Side-chain swaps in an antibody Fv against ferric uptake regulation protein

How does an antibody grip a surface where long charged side chains lie among tyrosines and small nonpolar residues? Burying a charge costs energy unless a polar partner replaces the water around it, while nonpolar patches call for a close fit. This is the problem posed by a mostly helical site on the target, the ferric uptake regulation protein of Betaproteobacteria.

Target sequence: MEKFNNIAQLKDSGLKVTGPRLKILDLFETHAEEHLSAEDVYRILLEEGVEIGVATIYRVLTQFEQAGILQRHHFETGKAVYELDKGDHHDHIVCVKCGEVTEFHNPEIEALQDKIAEENGYRIVDHALYMYGVCSDCQAKGKR

Starting Fv: VH: EVTLKESGPALVKPTQTLTLTCTFSGFSLSNDDILFGWIRQPPGKALEWLANIILDDIKLYNPSLKNRLTISKDTSKNQVVLTMTNMDPVDTATYYCARGEDFAFDVWGQGTMVTVSS VL: DIQMTQSPSSLSASVGDRVTITCLASEDIYKVLAWYQQKPGKAPKLLIYAASKLQSGVPSRFSGSGSGTDYTLTISSLQPEDFATYYCQQYVKLPLTFGGGTKVEIK

A model of the two together, with the target as the first chain:
């Protein structure tokens, strides 16, 4: 983790360096593989003894998404979640029973998306693929 | 001295779209630390949150009403606007504009009563 | 959604009485709770935020306490101007939700 560079990262993104922004950025770098809602961020910070208002968390998460620091996702539940933007494109499978999220990347799917867009006179500038299913653990529990 | 005042129609027919305007004074919409919300209260009933706008143009809606609500701001007029589509008699309520630094609202407008009937 | 249950729904009290109103959340709200006072025909007025912090200009006879799911508003010595309806509100999670209200009436 390049935690010593968080001040530089905020400045390079055109954001003022503030205590809340540093704390939230550090939180996402510590939880780099997780998808966190604003409520999750509040709960984690509170457990660390850090008090940041819920409205401030919404503001910072949105600014980080706009600056390309975080990626934002809307799942079927209507709840926005965020993850650190690693520069890599990933698609998501969400378990509708337990909420588990599996990330994947498949070049054949990407190629088909490009082909469809080209056939319709488009160049893809962005996309999001969400699949909703039942994970193997939930299938096992439900069948038992 | 911060004040908020709601304006809009007192009577709306079912299926019509309601537009409410909140005009404020005593501060500027350019303050990033201030958020605005709309809350309603049916006669004799509890308060119900509708929507918020945060000054980064972040718009948050009650999920039970998400397809019917639009909140926006007009900084040049010191106004926050709520639009609610497909009005129904159950939407009869007093509608309040409110503001705060967090989602605990420290300044409220006087409220405007909206009756929905044919 | 977090449901907020207030009790009692109404109470009768005399000037000078100590009044206690309870708010129960359906899940932990981490003290992210506000209390409002509303008089008939008037907008709500913020009394307490963050469960226990007194809003500027609110008399010190009002106090808030609680943690987890259980929260309390206390009026240490009821005054004639305190006869109103009181609402709690959680603001940790969207949608923002309010209690059903507690009407405080003169005995």
């Amino acid at each position: 983790m390049e935690k010593f560079n968080n001040i530089a990262q905020l400045k390079d993104s055109g954001l003022k360096v503030t205590g809340p922004r540093l704390k939230i950025l550090d939180l996402f770098e510590t939880h780099a593989e997780e998808h966190l809602s604003a409520e999750d961020v509040y709960r984690i910070l509170l457990e660390e003894g850090v008090e940041i208002g819920v409205a401030t968390i919404y503001r910072v998460l949105t600014q980080f998404e706009q600056a390309g620091i975080l990626q934002r996702h809307h799942f079927e539940t209507g709840k926005a979640v965020y993850e650190l933007d690693k520069g890599d494109h990933h698609d998501h499978i969400v378990c509708v029973k337990c909420g588990e999220v599996t990330e994947f990347h498949n070049p054949e799917i990407e190629a088909l998306q490009d082909k469809i867009a080209e056939e319709n006179g488009y160049r893809i500038v962005d996309h999001a693929l969400y699949m909703y299913g039942v994970c193997s653990d939930c299938q096992a529990k439900g069948k038992r | 001295e911060v004040t908020l005042k709601e304006s809009g129609p007192a009577l709306v027919k079912p299926t019509q779209t309601l537009t409410l305007t909140c005009t404020f004074s005593g501060f500027s919409l350019s303050n990033d630390d201030i958020l605005f919300g709309w809350i309603r209260q049916p006669p004799g009933k509890a308060l119900e949150w509708l929507a918020n706008i945060i000054l980064d143009d972040i718009k948050l809606y009650n999920p039970s009403l998400k397809n019917r609500l639009t909140i926006s701001k007009d900084t040049s007029k010191n106004q926050v606007v709520l639009t609610m589509t497909n009005m129904d008699p159950v939407d009869t309520a007093t509608y309040y504009c409110a503001r705060g630094e967090d989602f605990a609202f420290d300044v409220w407008g006087q409220g405007t009563m909206v009756t929905v009937s044919s | 959604d977090i449901q907020m249950t207030q009790s009692p729904s109404s109470l009768s009290a005399s000037v000078g009485d100590r009044v206690t109103i309870t708010c129960l959340a359906s899940e932990d709200i981490y003290k992210v709770l506000a209390w409002y006072q509303q008089k008939p025909g008037k907008a709500p007025k913020l009394l307490i935020y963050a469960a226990s912090k007194l809003q500027s200009g609110v008399p010190s006879r009002f106090s808030g306490s609680g943690s987890g799911t259980d929260y309390t508003l206390t009026i240490s010595s009821l005054q004639p101007e305190d006869f109103a309806t009181y609402y709690c509100q959680q603001y940790v999670k969207l949608p923002l939700t309010f209690g059903g209200g507690t009407k405080v009436e003169i005995k």

Every structure and change in binding described here is predicted, not measured. Binder residues are marked VH or VL and numbered sequentially along each chain, not by an antibody scheme. Each design is made from the current lead and compared with it. At first that is the starting Fv, which cannot be placed reliably on the target.

1. Q: What is the binding consequence of leucine in place of VH Asp102? A: Reduced binding is predicted. This CDR-H3 swap trades a carboxylate for a nonpolar group of similar size. A polar interaction may be lost, but neither design has a dependable pose to confirm it. Aspartate stays.

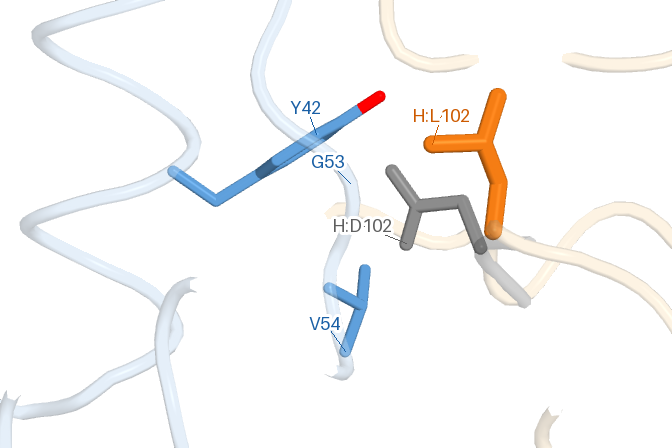
Leucine (new, orange) in place of VH Asp102 (old, gray), with target Tyr42, Gly53 and Val54 (blue) and the old binder laid onto the new pose. Here and below, any dashes link polar atoms that lie close in one sampled model; the text follows the consensus of the predictions, so the two can differ.

2. Q: Does tyrosine in place of VH Leu35 impair binding? A: Yes, predicted binding is impaired. A bulky ring may fit this CDR-H1 position poorly, though the contacts are uncertain both before and after. Leucine is kept.

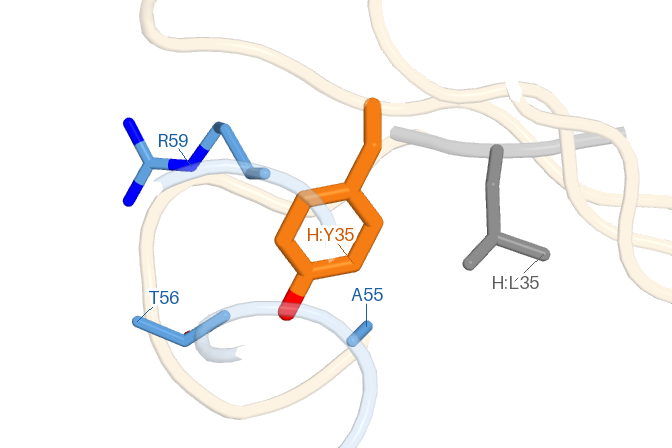
Tyrosine in place of VH Leu35, with target Ala55, Thr56 and Arg59.

3. Q: Does arginine in place of VL Tyr91 bring stronger binding than the current lead's? A: No, modelled binding weakens. CDR-L3 exchanges an aromatic ring for a flexible, positively charged chain. No trustworthy pose emerges to explain the result, and the swap is dropped.

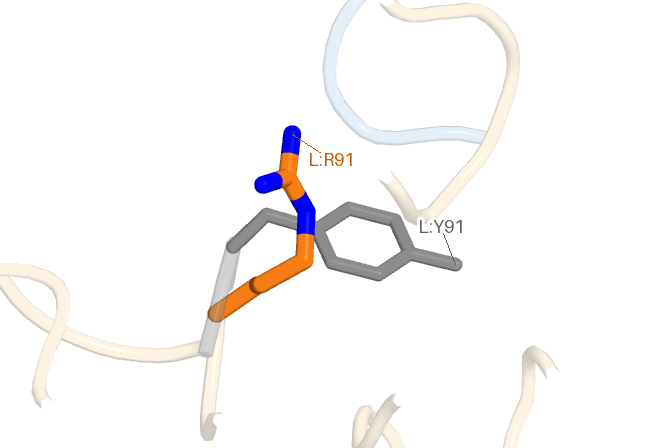
Arginine in place of VL Tyr91, with no target residue near enough to draw.

4. Q: May I ask whether tyrosine in place of VH Asp56 is bad news for binding? A: Yes, it is predicted to be bad news. CDR-H2 gives up a negative charge that could suit a site bearing several arginines, although neither design is placed well enough to identify a partner. The current lead stands.

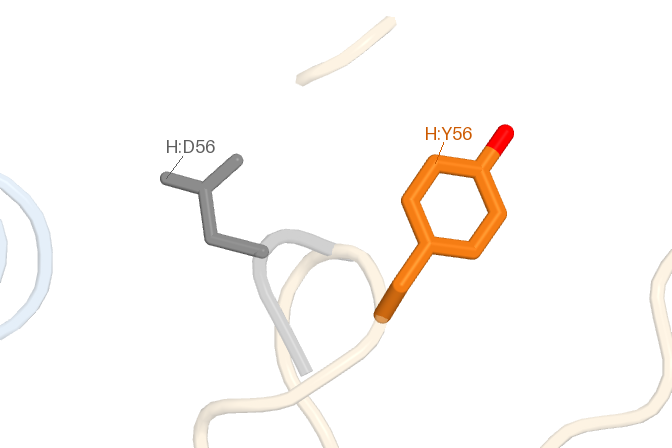
Tyrosine in place of VH Asp56, with the old binder laid onto the new pose and no target residue in drawing range.

5. Q: Does glutamine in place of VL Val32 reduce the binder's hold on the target? A: Yes, the computed hold is reduced. This CDR-L1 position may prefer a compact nonpolar side chain to a longer amide, but the binding geometry remains unsettled. Valine is retained.

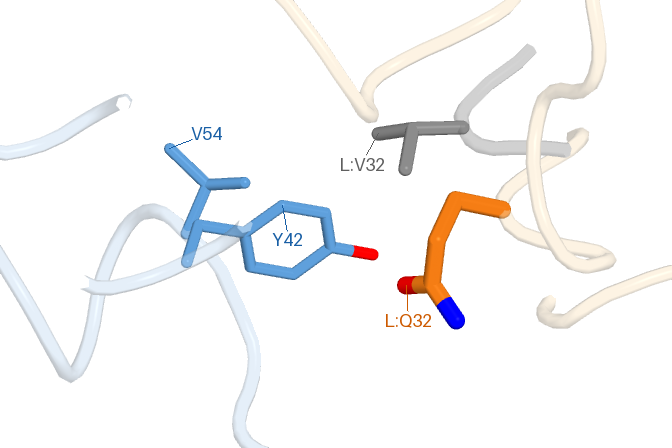
Glutamine in place of VL Val32, with target Tyr42 and Val54.

6. Q: Is aspartate in place of VH Leu60 a gain, a loss or neutral for binding? A: A predicted loss. The swap puts a charge at a hydrophobic CDR-H2 position, with no reliable contacts to show why it fares worse. The starting Fv remains the current lead.

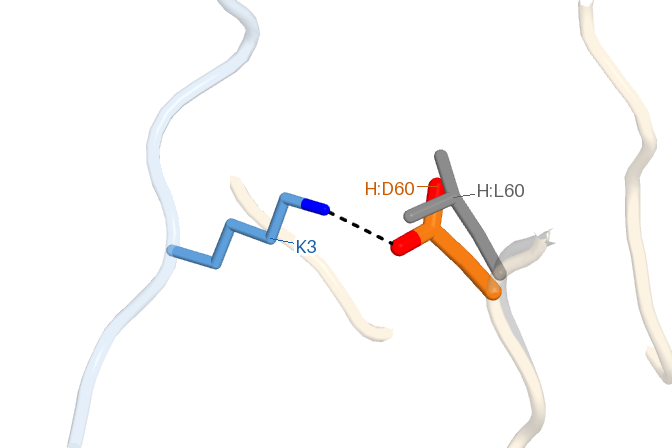
Aspartate in place of VH Leu60, with target Lys3 and the old binder laid onto the new pose.

7. Q: What does lysine in place of VH Glu101 do to binding? A: Enhanced binding is predicted. With this CDR-H3 charge reversed, the Fv takes up a credible pose where it had none. The lysine only grazes target Ala55, so direct contact does not explain the gain, and an effect on loop shape is one possibility. This design becomes the current lead.

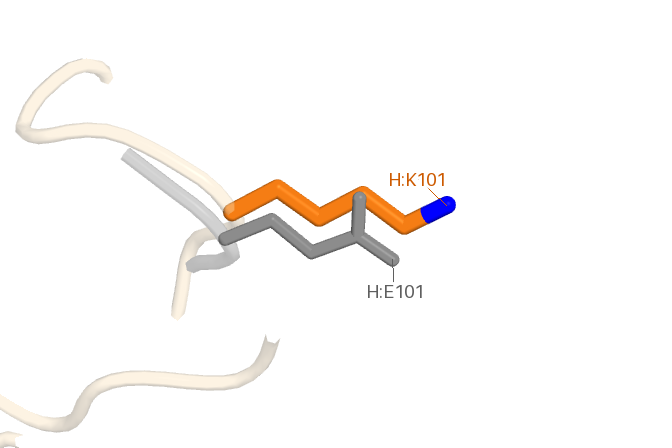
Lysine in place of VH Glu101, with no target residue close enough to show.

8. Q: Does methionine in place of VH Ile58 impair binding? A: Yes, modelled binding is impaired. The CDR-H2 isoleucine rests against target Arg59 and Thr62. Methionine keeps both and also reaches target Tyr58, so the extra reach evidently does not pay, perhaps because a stiffer, branched side chain fits better. Isoleucine stays.

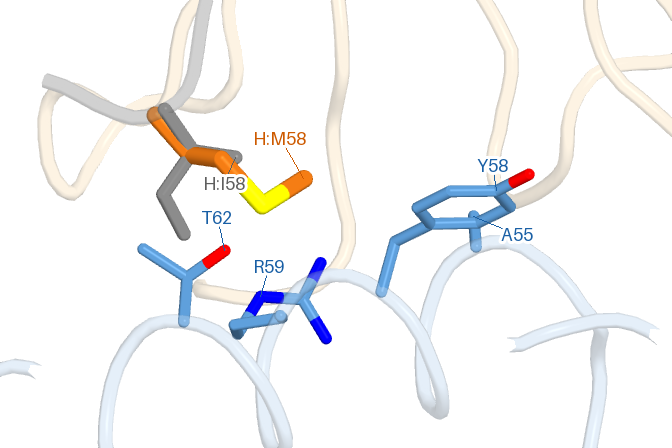
Methionine in place of VH Ile58, with target Ala55, Tyr58, Arg59 and Thr62.

9. Q: Does serine in place of VH Asp57 give stronger binding than the current lead's? A: No, predicted binding weakens sharply. The aspartate merely brushes target Gln66, yet with serine the pose becomes uncertain. So slight a contact hardly explains this; the carboxylate may support CDR-H2 or supply useful charge. The swap is discarded.

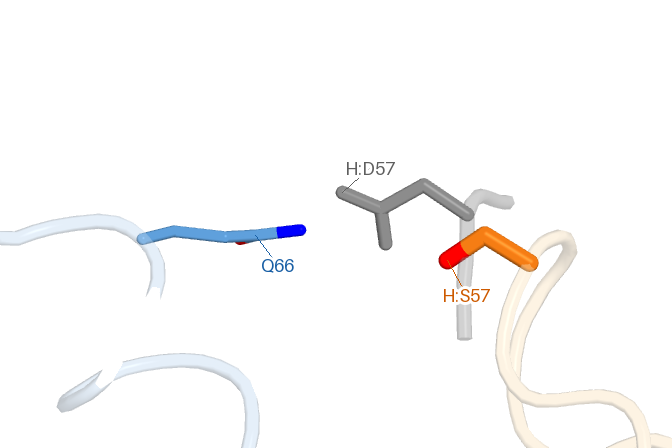
Serine in place of VH Asp57, with target Gln66.

10. Q: Would tyrosine in place of VH Ile58 be bad news for binding? A: Yes, very bad news in the prediction. Isoleucine's packing against target Arg59 and Thr62 gives way to a complex that cannot be modelled with confidence. The ring may be too large for this spot, and the current lead is unchanged.

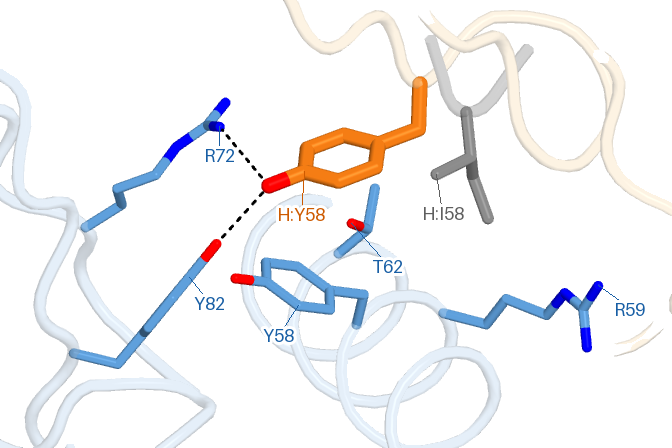
Tyrosine in place of VH Ile58, with target Tyr58, Arg59, Thr62, Arg72 and Tyr82.

11. Q: If I may ask, does glutamate in place of VH Ile58 reduce the hold on the target? A: Yes, the expected hold is greatly reduced. An acid could in principle pair with target Arg59, but no dependable pose survives. Taken with methionine and tyrosine, this suggests that the surface formed by target Arg59 and Thr62 suits compact, branched, nonpolar packing. Isoleucine again stays.

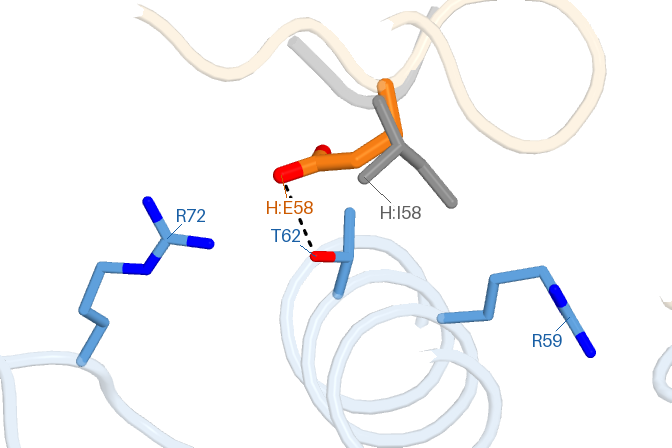
Glutamate in place of VH Ile58, with target Arg59, Thr62 and Arg72.

12. Q: Does isoleucine in place of VL Val92 count as gain, loss or neutral? A: A gain in predicted binding. The CDR-L3 valine lies against target Tyr42, and isoleucine keeps that contact while extending to target Glu39. One more carbon probably fills space while preserving the branched shape. The swap joins VH Lys101 in the current lead.

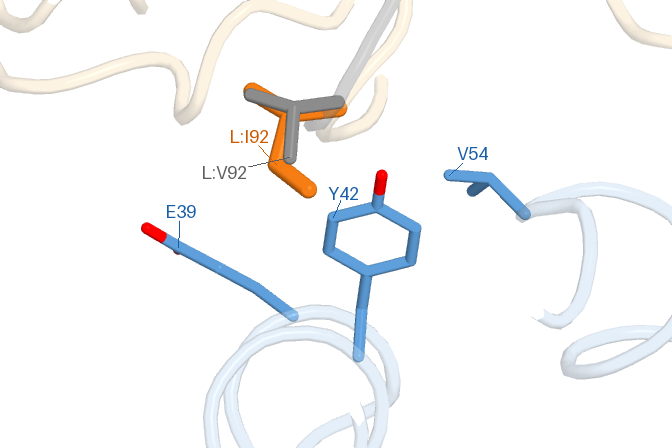
Isoleucine in place of VL Val92, with target Glu39, Tyr42 and Val54.

13. Q: In short, how does phenylalanine in place of VL Tyr91 affect binding? A: Greatly reduced binding is predicted. Tyrosine makes only glancing contact with target Val54, yet without its hydroxyl the Fv has no reliable placement. Since arginine also fares worse here, the hydroxyl-bearing ring may have a structural role that target contacts do not reveal. Tyrosine is kept.

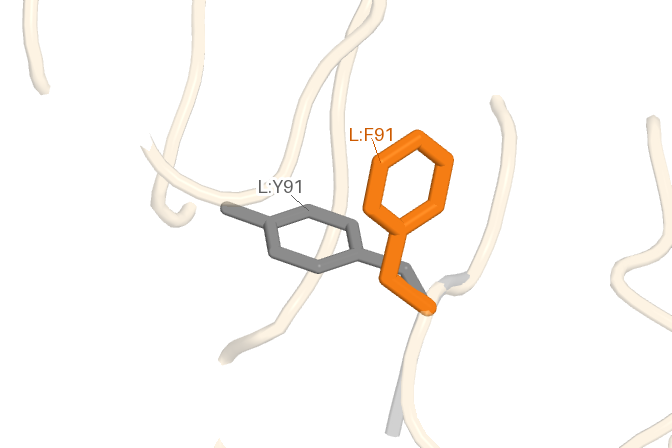
Phenylalanine in place of VL Tyr91, laid onto the earlier design's pose, with no target residue near enough to draw.

14. Q: Does phenylalanine in place of VH Ile54 impair binding? A: No, it improves predicted binding. The CDR-H2 isoleucine leans on target Arg59, whereas the broader ring covers target Ala55 as well. Elsewhere, VH Asp56 gains a salt bridge with target Arg59, VH Ile58 meets target Gln63 and VL Val32 meets target Val54, while VL Tyr30 parts from target Leu46. The benefit may therefore reflect both the ring and a resettled interface. The swap is carried forward.

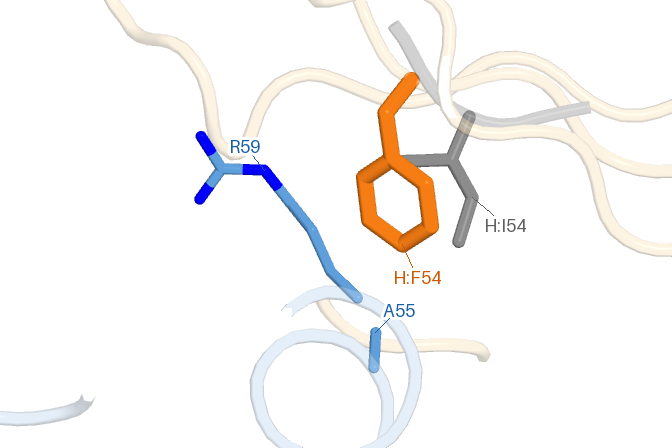
Phenylalanine in place of VH Ile54, with target Ala55 and Arg59.

The best design combines VH Phe54, VH Lys101 and VL Ile92. Its predicted binding is far better than the starting Fv's, and its interface is modelled with moderate confidence.

Final Fv: VH: EVTLKESGPALVKPTQTLTLTCTFSGFSLSNDDILFGWIRQPPGKALEWLANIFLDDIKLYNPSLKNRLTISKDTSKNQVVLTMTNMDPVDTATYYCARGKDFAFDVWGQGTMVTVSS VL: DIQMTQSPSSLSASVGDRVTITCLASEDIYKVLAWYQQKPGKAPKLLIYAASKLQSGVPSRFSGSGSGTDYTLTISSLQPEDFATYYCQQYIKLPLTFGGGTKVEIK

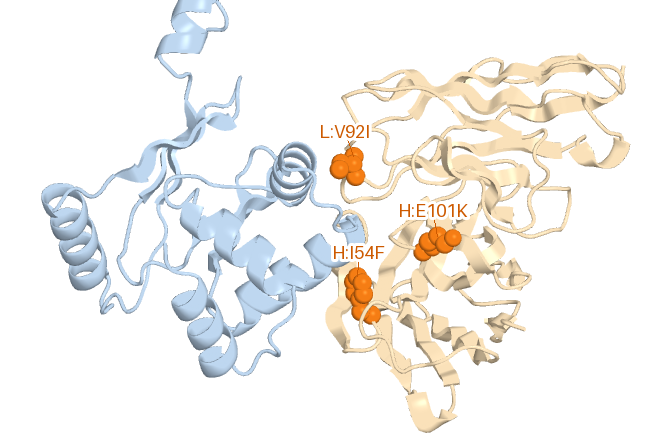
The whole final complex, with the target pale blue, the binder pale orange and side chains that differ from the start as orange spheres.

The predictions favor surrounding target Arg59 with two kinds of chemistry: acids at VH Asp33 and Asp56 for salt bridges, and nonpolar packing from aromatic VH Phe54 and branched VH Ile58. In CDR-H3, VH Asp102 hydrogen-bonds to the backbone of target Val54 and Ala55, while VH Phe103 covers those residues and target Tyr58. VL Leu94 also meets that tyrosine, through packing and a backbone hydrogen bond. Branched VL Val32 and Ile92 sit against target Tyr42, and aromatic VL Tyr30 lies on target Glu39 and Arg43.

They also favor VH Lys101, VH Asp57 and VL Tyr91, despite their scant contact. Like charges remain close between VH Lys66 and target Arg72, and between VL Glu27 and target Glu39, but their cost is untested. The swaps to avoid, by these predictions, strip the acids from VH 56, 57 or 102, remove the hydroxyl of VL Tyr91, or put a flexible, bulky or charged side chain at VH 58.